# A helical minibinder against a Bacteroidota four-helix bundle

The only tryptophan in the target, a four-helix bundle protein from Bacteroidota, lies at the binding site, between a hydrophobic patch and a band of charged side chains. Facing it is a 67-residue minibinder that makes contact through two helices.

Target: MKMSNADFNEQLRRRTKDFALKVIFLSNDLPRIESAKILARQLVRSATSVAANFRSACRGRSKAEFFSKICIVVEEADETQFWLEMLQDSNIVTDERISQLHNEISQILAITTTIKHKIQSQQ

Starting binder: NSSDRERRLVRILRRLDRAQDGKEELREMIREDAKNGGLTPETMKLKKKVDEQRDEVFDELDEFFAE

Folding the sequences together gives this model.
Amino acid sequence: MKMSNADFNEQLRRRTKDFALKVIFLSNDLPRIESAKILARQLVRSATSVAANFRSACRGRSKAEFFSKICIVVEEADETQFWLEMLQDSNIVTDERISQLHNEISQILAITTTIKHKIQSQQ
Amino acid sequence: NSSDRERRLVRILRRLDRAQDGKEELREMIREDAKNGGLTPETMKLKKKVDEQRDEVFDELDEFFAE
Repeated sequence: MKMSNADFNEQLRRRTKDFALKVIFLSNDLPRIESAKILARQLVRSATSVAANFRSACRGRSKAEFFSKICIVVEEADETQFWLEMLQDSNIVTDERISQLHNEISQILAITTTIKHKIQSQQ
Repeated sequence: NSSDRERRLVRILRRLDRAQDGKEELREMIREDAKNGGLTPETMKLKKKVDEQRDEVFDELDEFFAE
């Protein structure tokens, strides 16, 4: 990897924000049925939480604070992946956006899990 | 019977909403406890209850979609 940690963190911050925005746009296109409304609310909450907590992690003043926020990011990313699977398995979303978002959060989850484990191995 | 199945799903999802409200309350309590030196027994008890409620609902959703 040729990038500095600051560059990598900035790119991931933008990537998580862009992901959350795509989730918001998807949620606005869902059918107006009760199951879709409930799943959308949960999906938007967890996806925006991923972005907000990663941003917070980058602004933290200590390694302990960064680690604490990264743990939240991993948890919320895993939850976001689950909501996308529910939307897909329920056939509420059948177009390619569901597969694209699932792939993206899976990559974000893998990346943030690696960051978490790297910090744990340094302690 | 698709209308019965939809009603079952909505019931499970409404229980999920309530469990997620508990998770948000728990995060607030954890934040306050951290200001005061760490998790209290009260917060740890609520955490266990909230985690169990969420796990139960997630398991029900997994079972629902496996049918």

The structures and effects described here come from a structural model and are plausible but untested predictions.

At the outset, binder helix 1 runs from the target's Glu34 and Ser35, past Arg41 and Gln42, toward Glu75 and Glu76. Helix 2 covers the target's Phe82, Trp83 and Met86. All substitutions are in the binder, and each design is built on and compared with the reference, the best design up to that point.

## The edges and the polar center

The model says that glutamate 6 to aspartate with leucine 61 to isoleucine leaves the interface about as strong as before. On helix 1, the shorter Asp6 gives up the hydrogen bond to the target's Ser35. On helix 2, Ile61 keeps the contact with Phe82 and adds Met86. Loss and gain may cancel, and the reference stays.

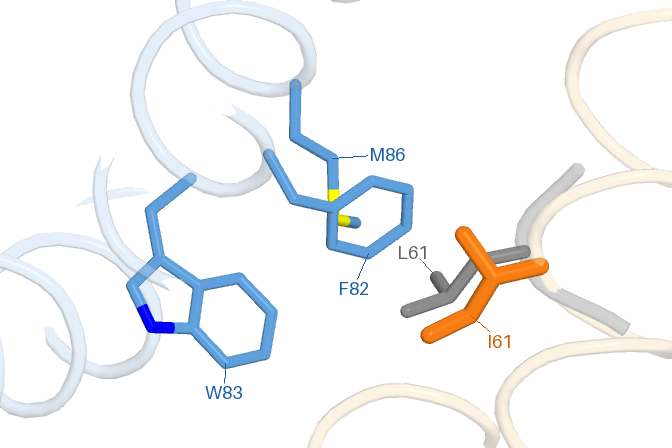
Leucine 61 to isoleucine beside the target's Phe82, Trp83 and Met86, with the old side chain gray, the new one orange and target residues blue. The close-ups each come from a single predicted structure, whose polar contacts are dashed; the text follows the consensus of the predictions, so the two can differ.

Relative to the reference, aspartate 17 to glutamate makes the predicted interaction stronger. Asp17 forms a salt bridge with the target's Arg41 and a hydrogen bond with Gln42; Glu17 keeps only the bridge. Its extra methylene may let the carboxylate meet the arginine with less strain. This design becomes the reference.

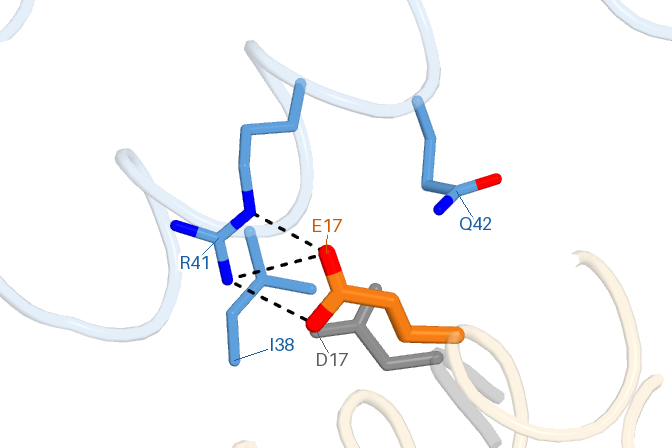
Aspartate 17 to glutamate, with the target's Ile38, Arg41 and Gln42.

With glutamine 20 to threonine, the binder is expected to associate less readily. Gln20 reaches from helix 1 into the polar center, where it initially hydrogen-bonds to the target's Gln42 and Glu79. Threonine only grazes these, Arg45 and Trp83, and seems too short in this pose. Gln20 stays.

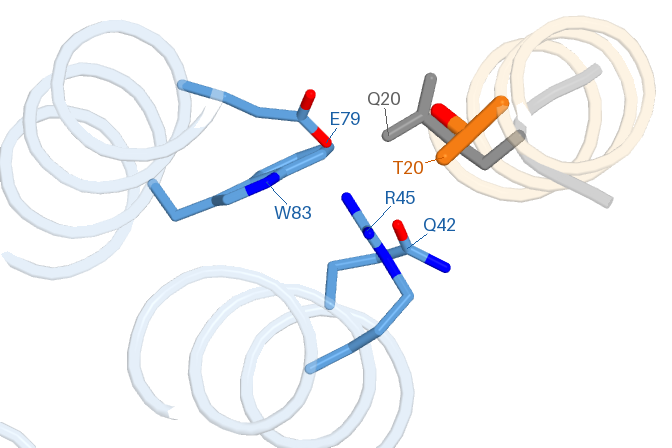
Glutamine 20 to threonine, with the target's Gln42, Arg45, Glu79 and Trp83.

All told, the phenylalanine 65 to tyrosine variant is predicted to bind more weakly. Near the end of helix 2, Phe65 lies against the target's Met86, Asp89 and Ser90. Tyrosine loses Ser90, perhaps because its hydroxyl displaces the ring without finding a partner. Phe65 is retained.

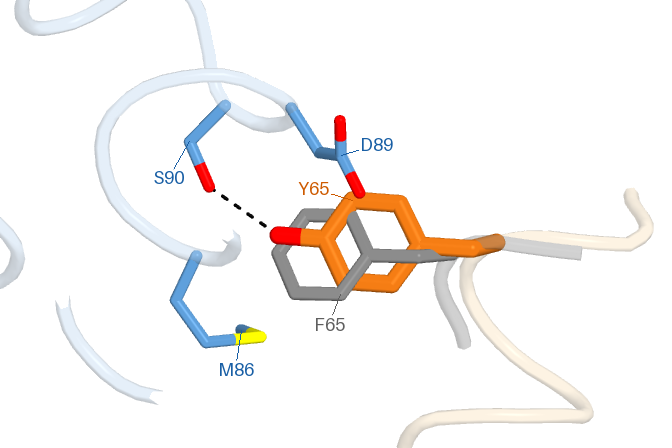
Phenylalanine 65 to tyrosine, with the target's Met86, Asp89 and Ser90.

## Helix 1 along Ser35 and Arg41

According to the model, glutamate 6 to methionine with glutamate 17 to arginine sharply decreases binding. No reliable pose emerges, so we can only reason from chemistry. Methionine cannot reproduce Glu6's hydrogen bonds to the target's Ser35, and Arg17 would bring a positive charge up to Arg41. Neither is kept.

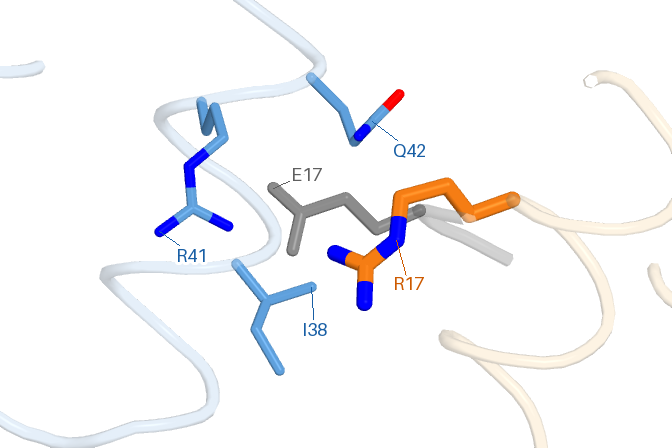
Glutamate 17 to arginine, with the target's Ile38, Arg41 and Gln42.

The model says that leucine 9 to tryptophan, leucine 16 to valine and glutamate 17 to lysine together greatly weaken the interface. Again the binder cannot be placed with confidence. Charge reversal opposite the target's Arg41 is a shared suspect, but added bulk at Ser35 or a smaller side chain against Trp83 could also contribute. The reference stands.

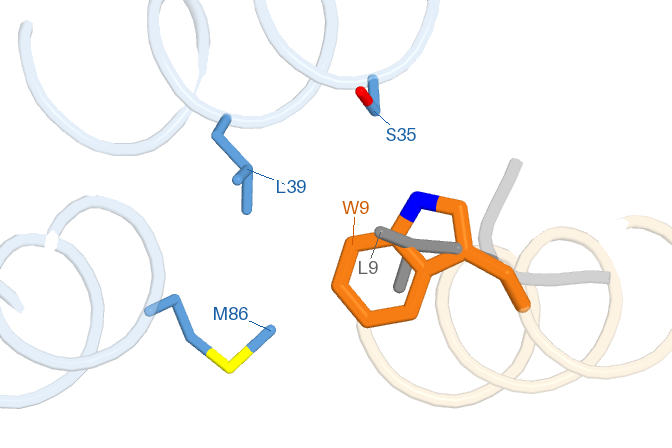
Leucine 9 to tryptophan, with the target's Ser35, Leu39 and Met86.

Against the reference, glutamate 17 to leucine makes the computed interaction weaker. Leucine rests on the target's Ile38 and Gln42 but cannot pair with Arg41, and the binder's Arg14 stops packing against Glu34. The new packing apparently does not repay these losses, so Glu17 stays.

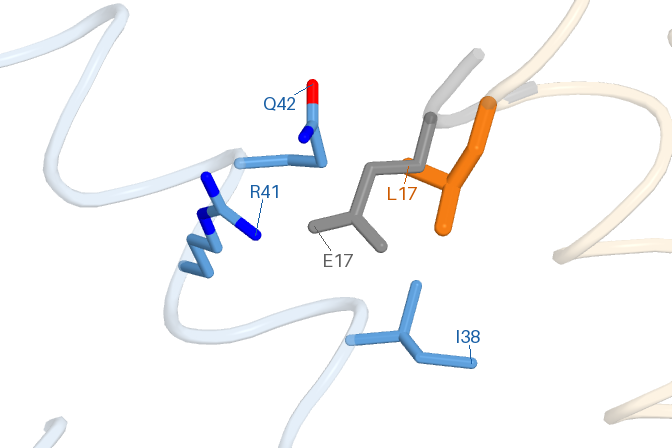
Glutamate 17 to leucine, with the target's Ile38, Arg41 and Gln42.

## Around Arg45 and Phe82

The variant with glutamate 24 to isoleucine and leucine 61 to alanine is predicted to associate about as readily as the reference. Ile24 sheds both a salt bridge to the target's Arg45 and an unfavorable approach to Glu76. Ala61 touches Met86 instead of Phe82, while the binder's Leu16 picks up Phe82 and Glu17 engages Gln42. These trades may balance; neither substitution is adopted.

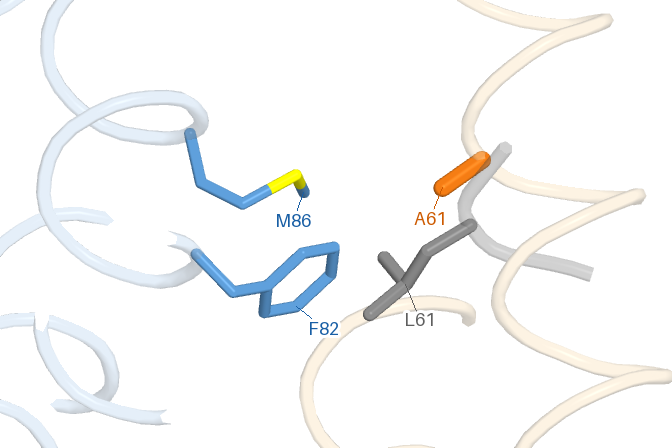
Leucine 61 to alanine, with the target's Phe82 and Met86.

Overall, glutamate 24 to aspartate makes little difference to predicted binding. The shorter acid still pairs with the target's Arg45 and avoids Glu76, and the binder's Glu17 gains contact with Ile38. That looks tidier, but it brings no clear benefit, and Glu24 stays.

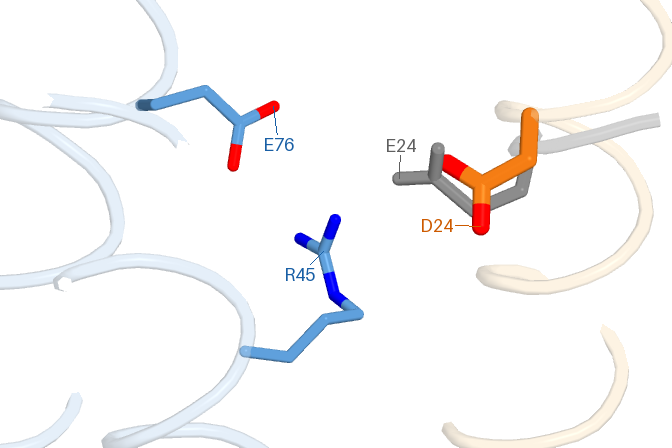
Glutamate 24 to aspartate, with the target's Arg45 and Glu76.

In the model, phenylalanine 58 to arginine increases binding. Phe58, on helix 2, sits against the target's Phe82 and Trp83. Arginine gives up Trp83, keeps Phe82 and adds a salt bridge to Asp78, which suggests it suits this boundary between aromatic and acidic surface. The binder's Glu17 also engages Gln42, and Arg27 meets Ile72. This is the new reference.

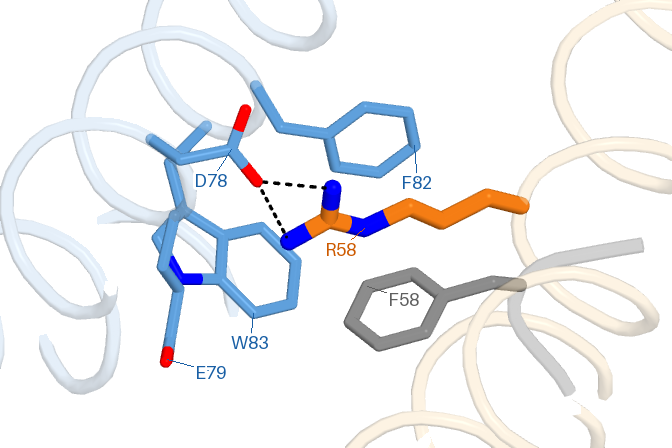
Phenylalanine 58 to arginine, with the target's Asp78, Glu79, Phe82 and Trp83.

The model says that leucine 9 to phenylalanine with arginine 58 to lysine weakens the interface. Phe9 extends its contacts from the target's Ser35 to Leu39 and Ser90. Lys58 stays on Phe82 but misses Asp78, despite its charge. Links from the binder's Gln20 to Glu79 and Lys23 to Glu76 also go. The polar losses probably outweigh the extra packing, and the pair is dropped.

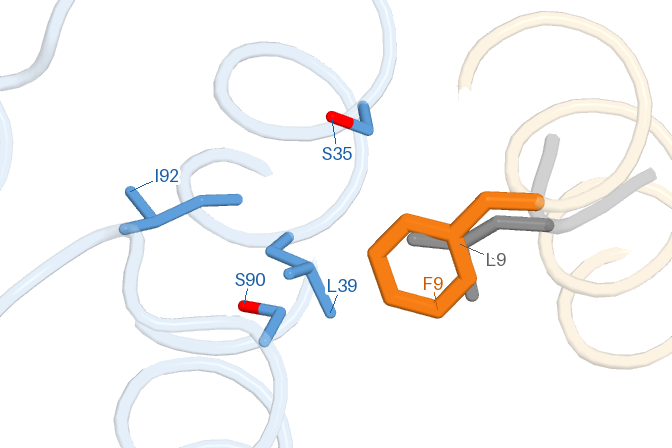
Leucine 9 to phenylalanine, with the target's Ser35, Leu39, Ser90 and Ile92.

Relative to the Arg58 reference, glutamate 24 to aspartate makes the predicted interaction neither stronger nor weaker. In this background neither acid holds a lasting contact with the target, so side-chain length has little to act on. The reference is unchanged.

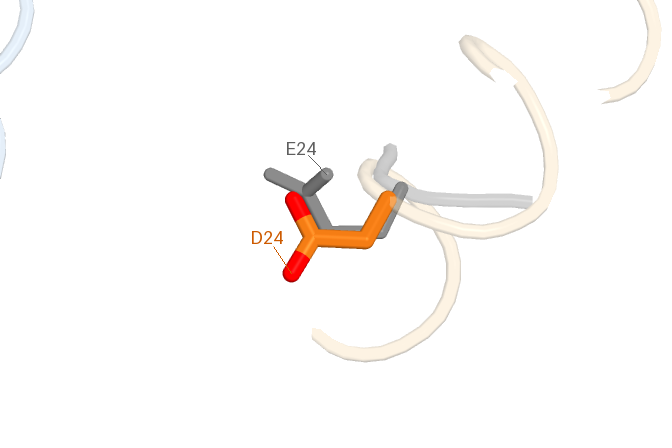
Glutamate 24 to aspartate, with no target residue near enough to draw.

## The central groove and its flanks

Combining glutamate 17 to asparagine with phenylalanine 65 to tyrosine gives a binder expected to associate far less readily. The model settles on no dependable pose. Tyr65 is already unfavorable alone, and removing the charge that pairs with the target's Arg41 plausibly compounds the damage. Both are discarded.

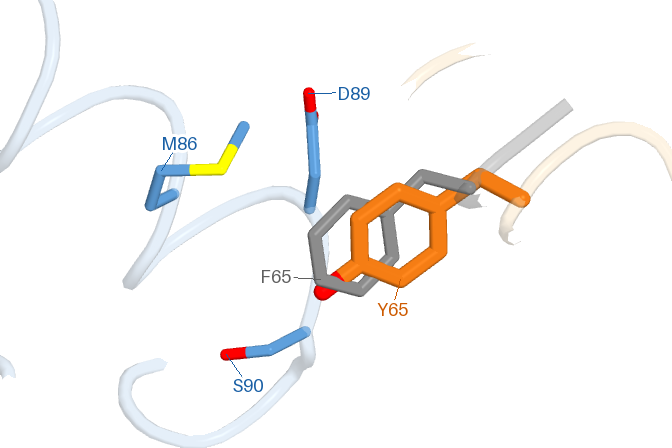
Phenylalanine 65 to tyrosine, with the target's Met86, Asp89 and Ser90.

Taken together, leucine 16 to glycine, glutamine 20 to threonine and alanine 34 to glycine yield stronger predicted binding. Gly16 barely reaches the target's Trp83, Thr20 loses the hydrogen bond to Glu79, and Gly34 just brushes Ala64, Phe67 and Ser68. But the pose shifts: the binder's Ile30 now lies on Ile72 and Lys47 pairs with Glu75, while the bridges from Lys23 to Glu76 and Arg27 to Glu75 break.

Smaller side chains may let the helices reseat, which could explain why Thr20, unfavorable alone, is accommodated here. No single substitution can take the credit, and all three enter the reference.

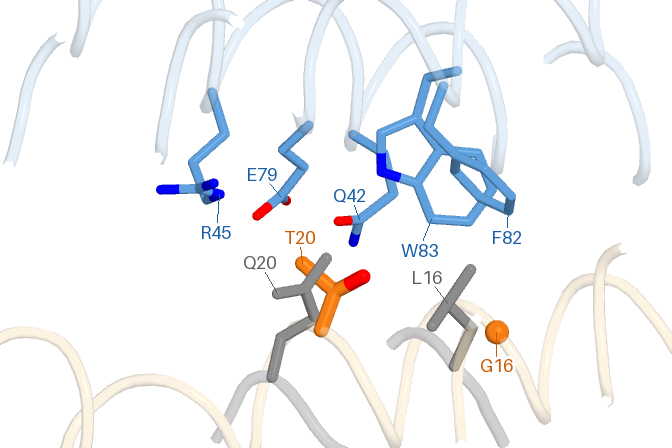
Glutamine 20 to threonine and leucine 16 to glycine, with the target's Gln42, Arg45, Glu79, Phe82 and Trp83.

According to the model, glutamate 17 to tyrosine with arginine 31 to phenylalanine greatly decreases binding. Tyr17 still touches the target's Gln42 but loses the hydrogen bond to it and the bridge to Arg41. Phe31 keeps a backbone hydrogen bond to Ser68 and replaces repulsion from Lys69 with packing. That looks benign, so suspicion falls on Tyr17, though it is not tested alone. Neither is kept.

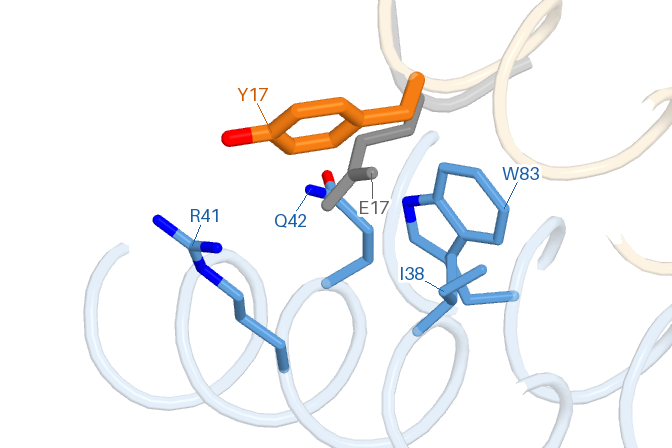
Glutamate 17 to tyrosine, with the target's Ile38, Arg41, Gln42 and Trp83.

The model says that arginine 58 to leucine severely weakens the interface. In the shifted pose, Arg58 lies on the target's Phe82 and pairs with Glu85. Leucine preserves only the packing. As with phenylalanine and lysine here, covering Phe82 without a salt bridge seems to fall short. Arg58 stays.

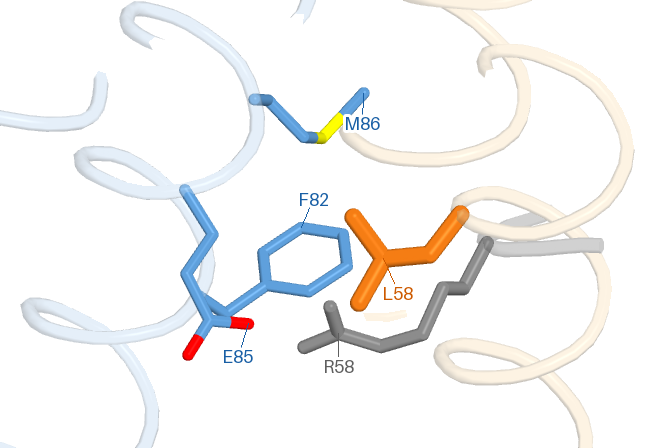
Arginine 58 to leucine, with the target's Phe82, Glu85 and Met86.

Compared with the reference, glutamate 17 to isoleucine with glycine 38 to asparagine leaves the predicted interaction about the same. Ile17 forfeits the Arg41 bridge and Gln42 hydrogen bond but packs against the target's Gln42 and Trp83. Asn38, in the binder's loop, only skims Phe67 and Gln123, as glycine does. Contact with the tryptophan may compensate, so the bridge appears not to be indispensable. The reference stands.

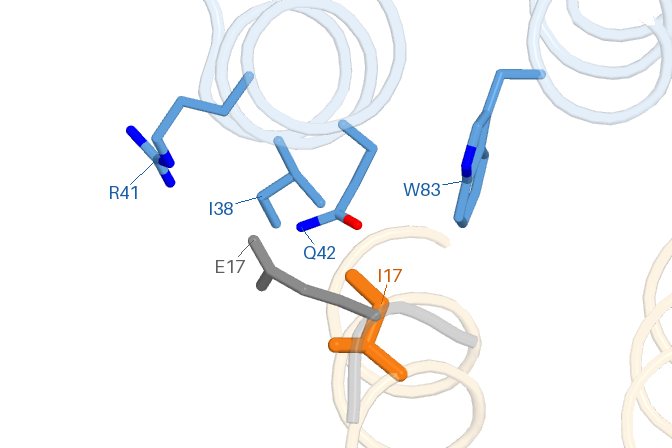
Glutamate 17 to isoleucine, with the target's Ile38, Arg41, Gln42 and Trp83.

## The periphery and helix 1

With aspartate 4 to glutamate and lysine 45 to alanine, the binder is predicted to associate more readily. Neither position has a steady target contact before or after, so local contacts do not explain it. Elsewhere, the binder's Lys35 meets Glu65, Arg54 leaves Phe82 and pairs with Glu75, and Arg58 switches from Glu85 to Asp78. The effect is presumably indirect, and this design becomes the reference.

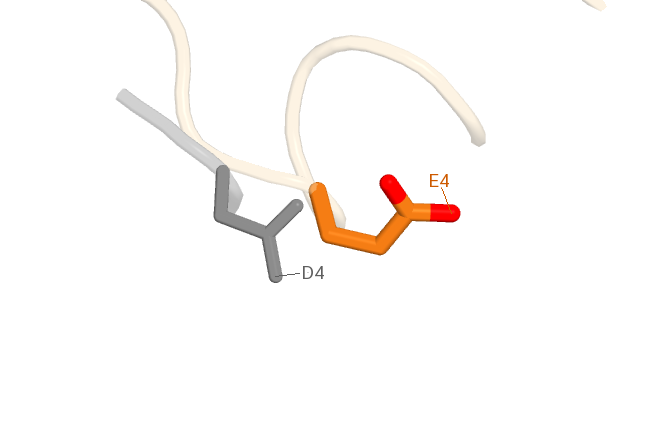
Aspartate 4 to glutamate, with no target residue within drawing range.

All told, the variant with glutamate 6 to threonine and glutamate 17 to asparagine is predicted to bind much more weakly. Thr6 loses the hydrogen bonds to the target's Ser35, and Asn17 holds Gln42 but not Arg41. The binder's Leu9 also leaves Ser35, and Arg27 leaves Ile72, suggesting that helix 1 loosens along its length. The pair is not adopted.

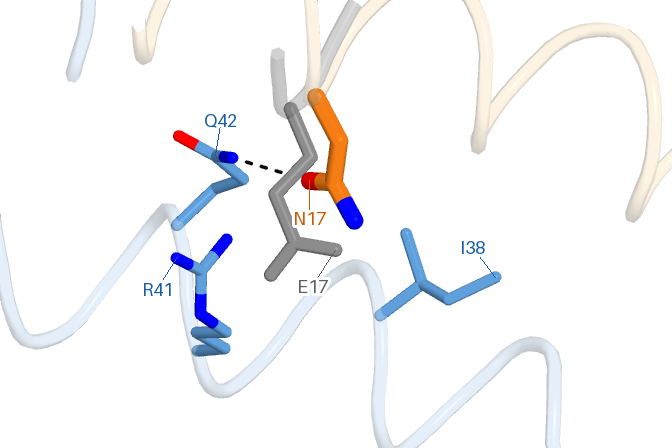
Glutamate 17 to asparagine, with the target's Ile38, Arg41 and Gln42.

## What the site asks of a binder

The best design is the reference carrying Glu4, Gly16, Glu17, Thr20, Gly34, Ala45 and Arg58. It is predicted to bind far better than the starting binder, with a confidently modelled interface.

Final binder: NSSERERRLVRILRRGERATDGKEELREMIREDGKNGGLTPETMALKKKVDEQRDEVRDELDEFFAE

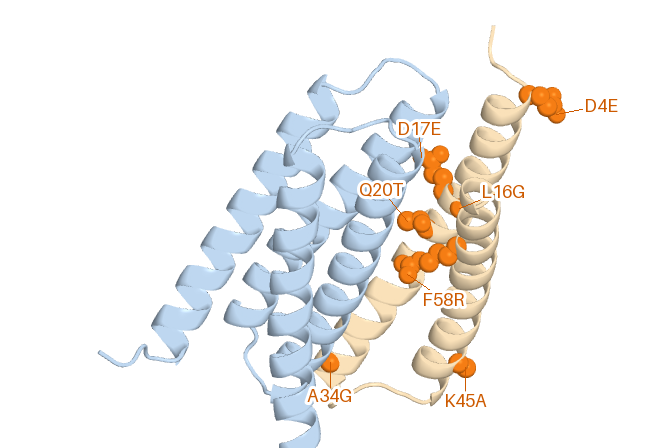
The final complex, with the target pale blue, the binder pale orange and side chains that differ from the start as orange spheres.

On helix 1, the predictions favor glutamate at position 17, long enough to engage the target's Arg41 and Gln42. Isoleucine is tolerated in one combination, but leucine is worse, and every design with a basic residue, asparagine or tyrosine there fares much worse, always alongside other substitutions. The binder's Leu9, Val10 and Leu13 cover the surface around Ser35, with Glu6 hydrogen-bonding to that serine and Arg14 pairing with Glu34. Small residues at 16, 20 and 34 are favored as a set, while threonine at 20 alone is not.

On helix 2, the predictions favor arginine at 58, which can lie on the target's Phe82 while reaching an acid, and phenylalanine over tyrosine at 65. Leucine at 58 is to be avoided. The binder's Lys23, Arg27, Lys47 and Arg54 meet the acidic band of Glu75, Glu76 and Glu79, although they are not tested directly. Positions 24 and 61 appear forgiving. Above all, the model favors side chains that combine packing with a well-placed charge, and added bulk does not reliably replace a lost salt bridge.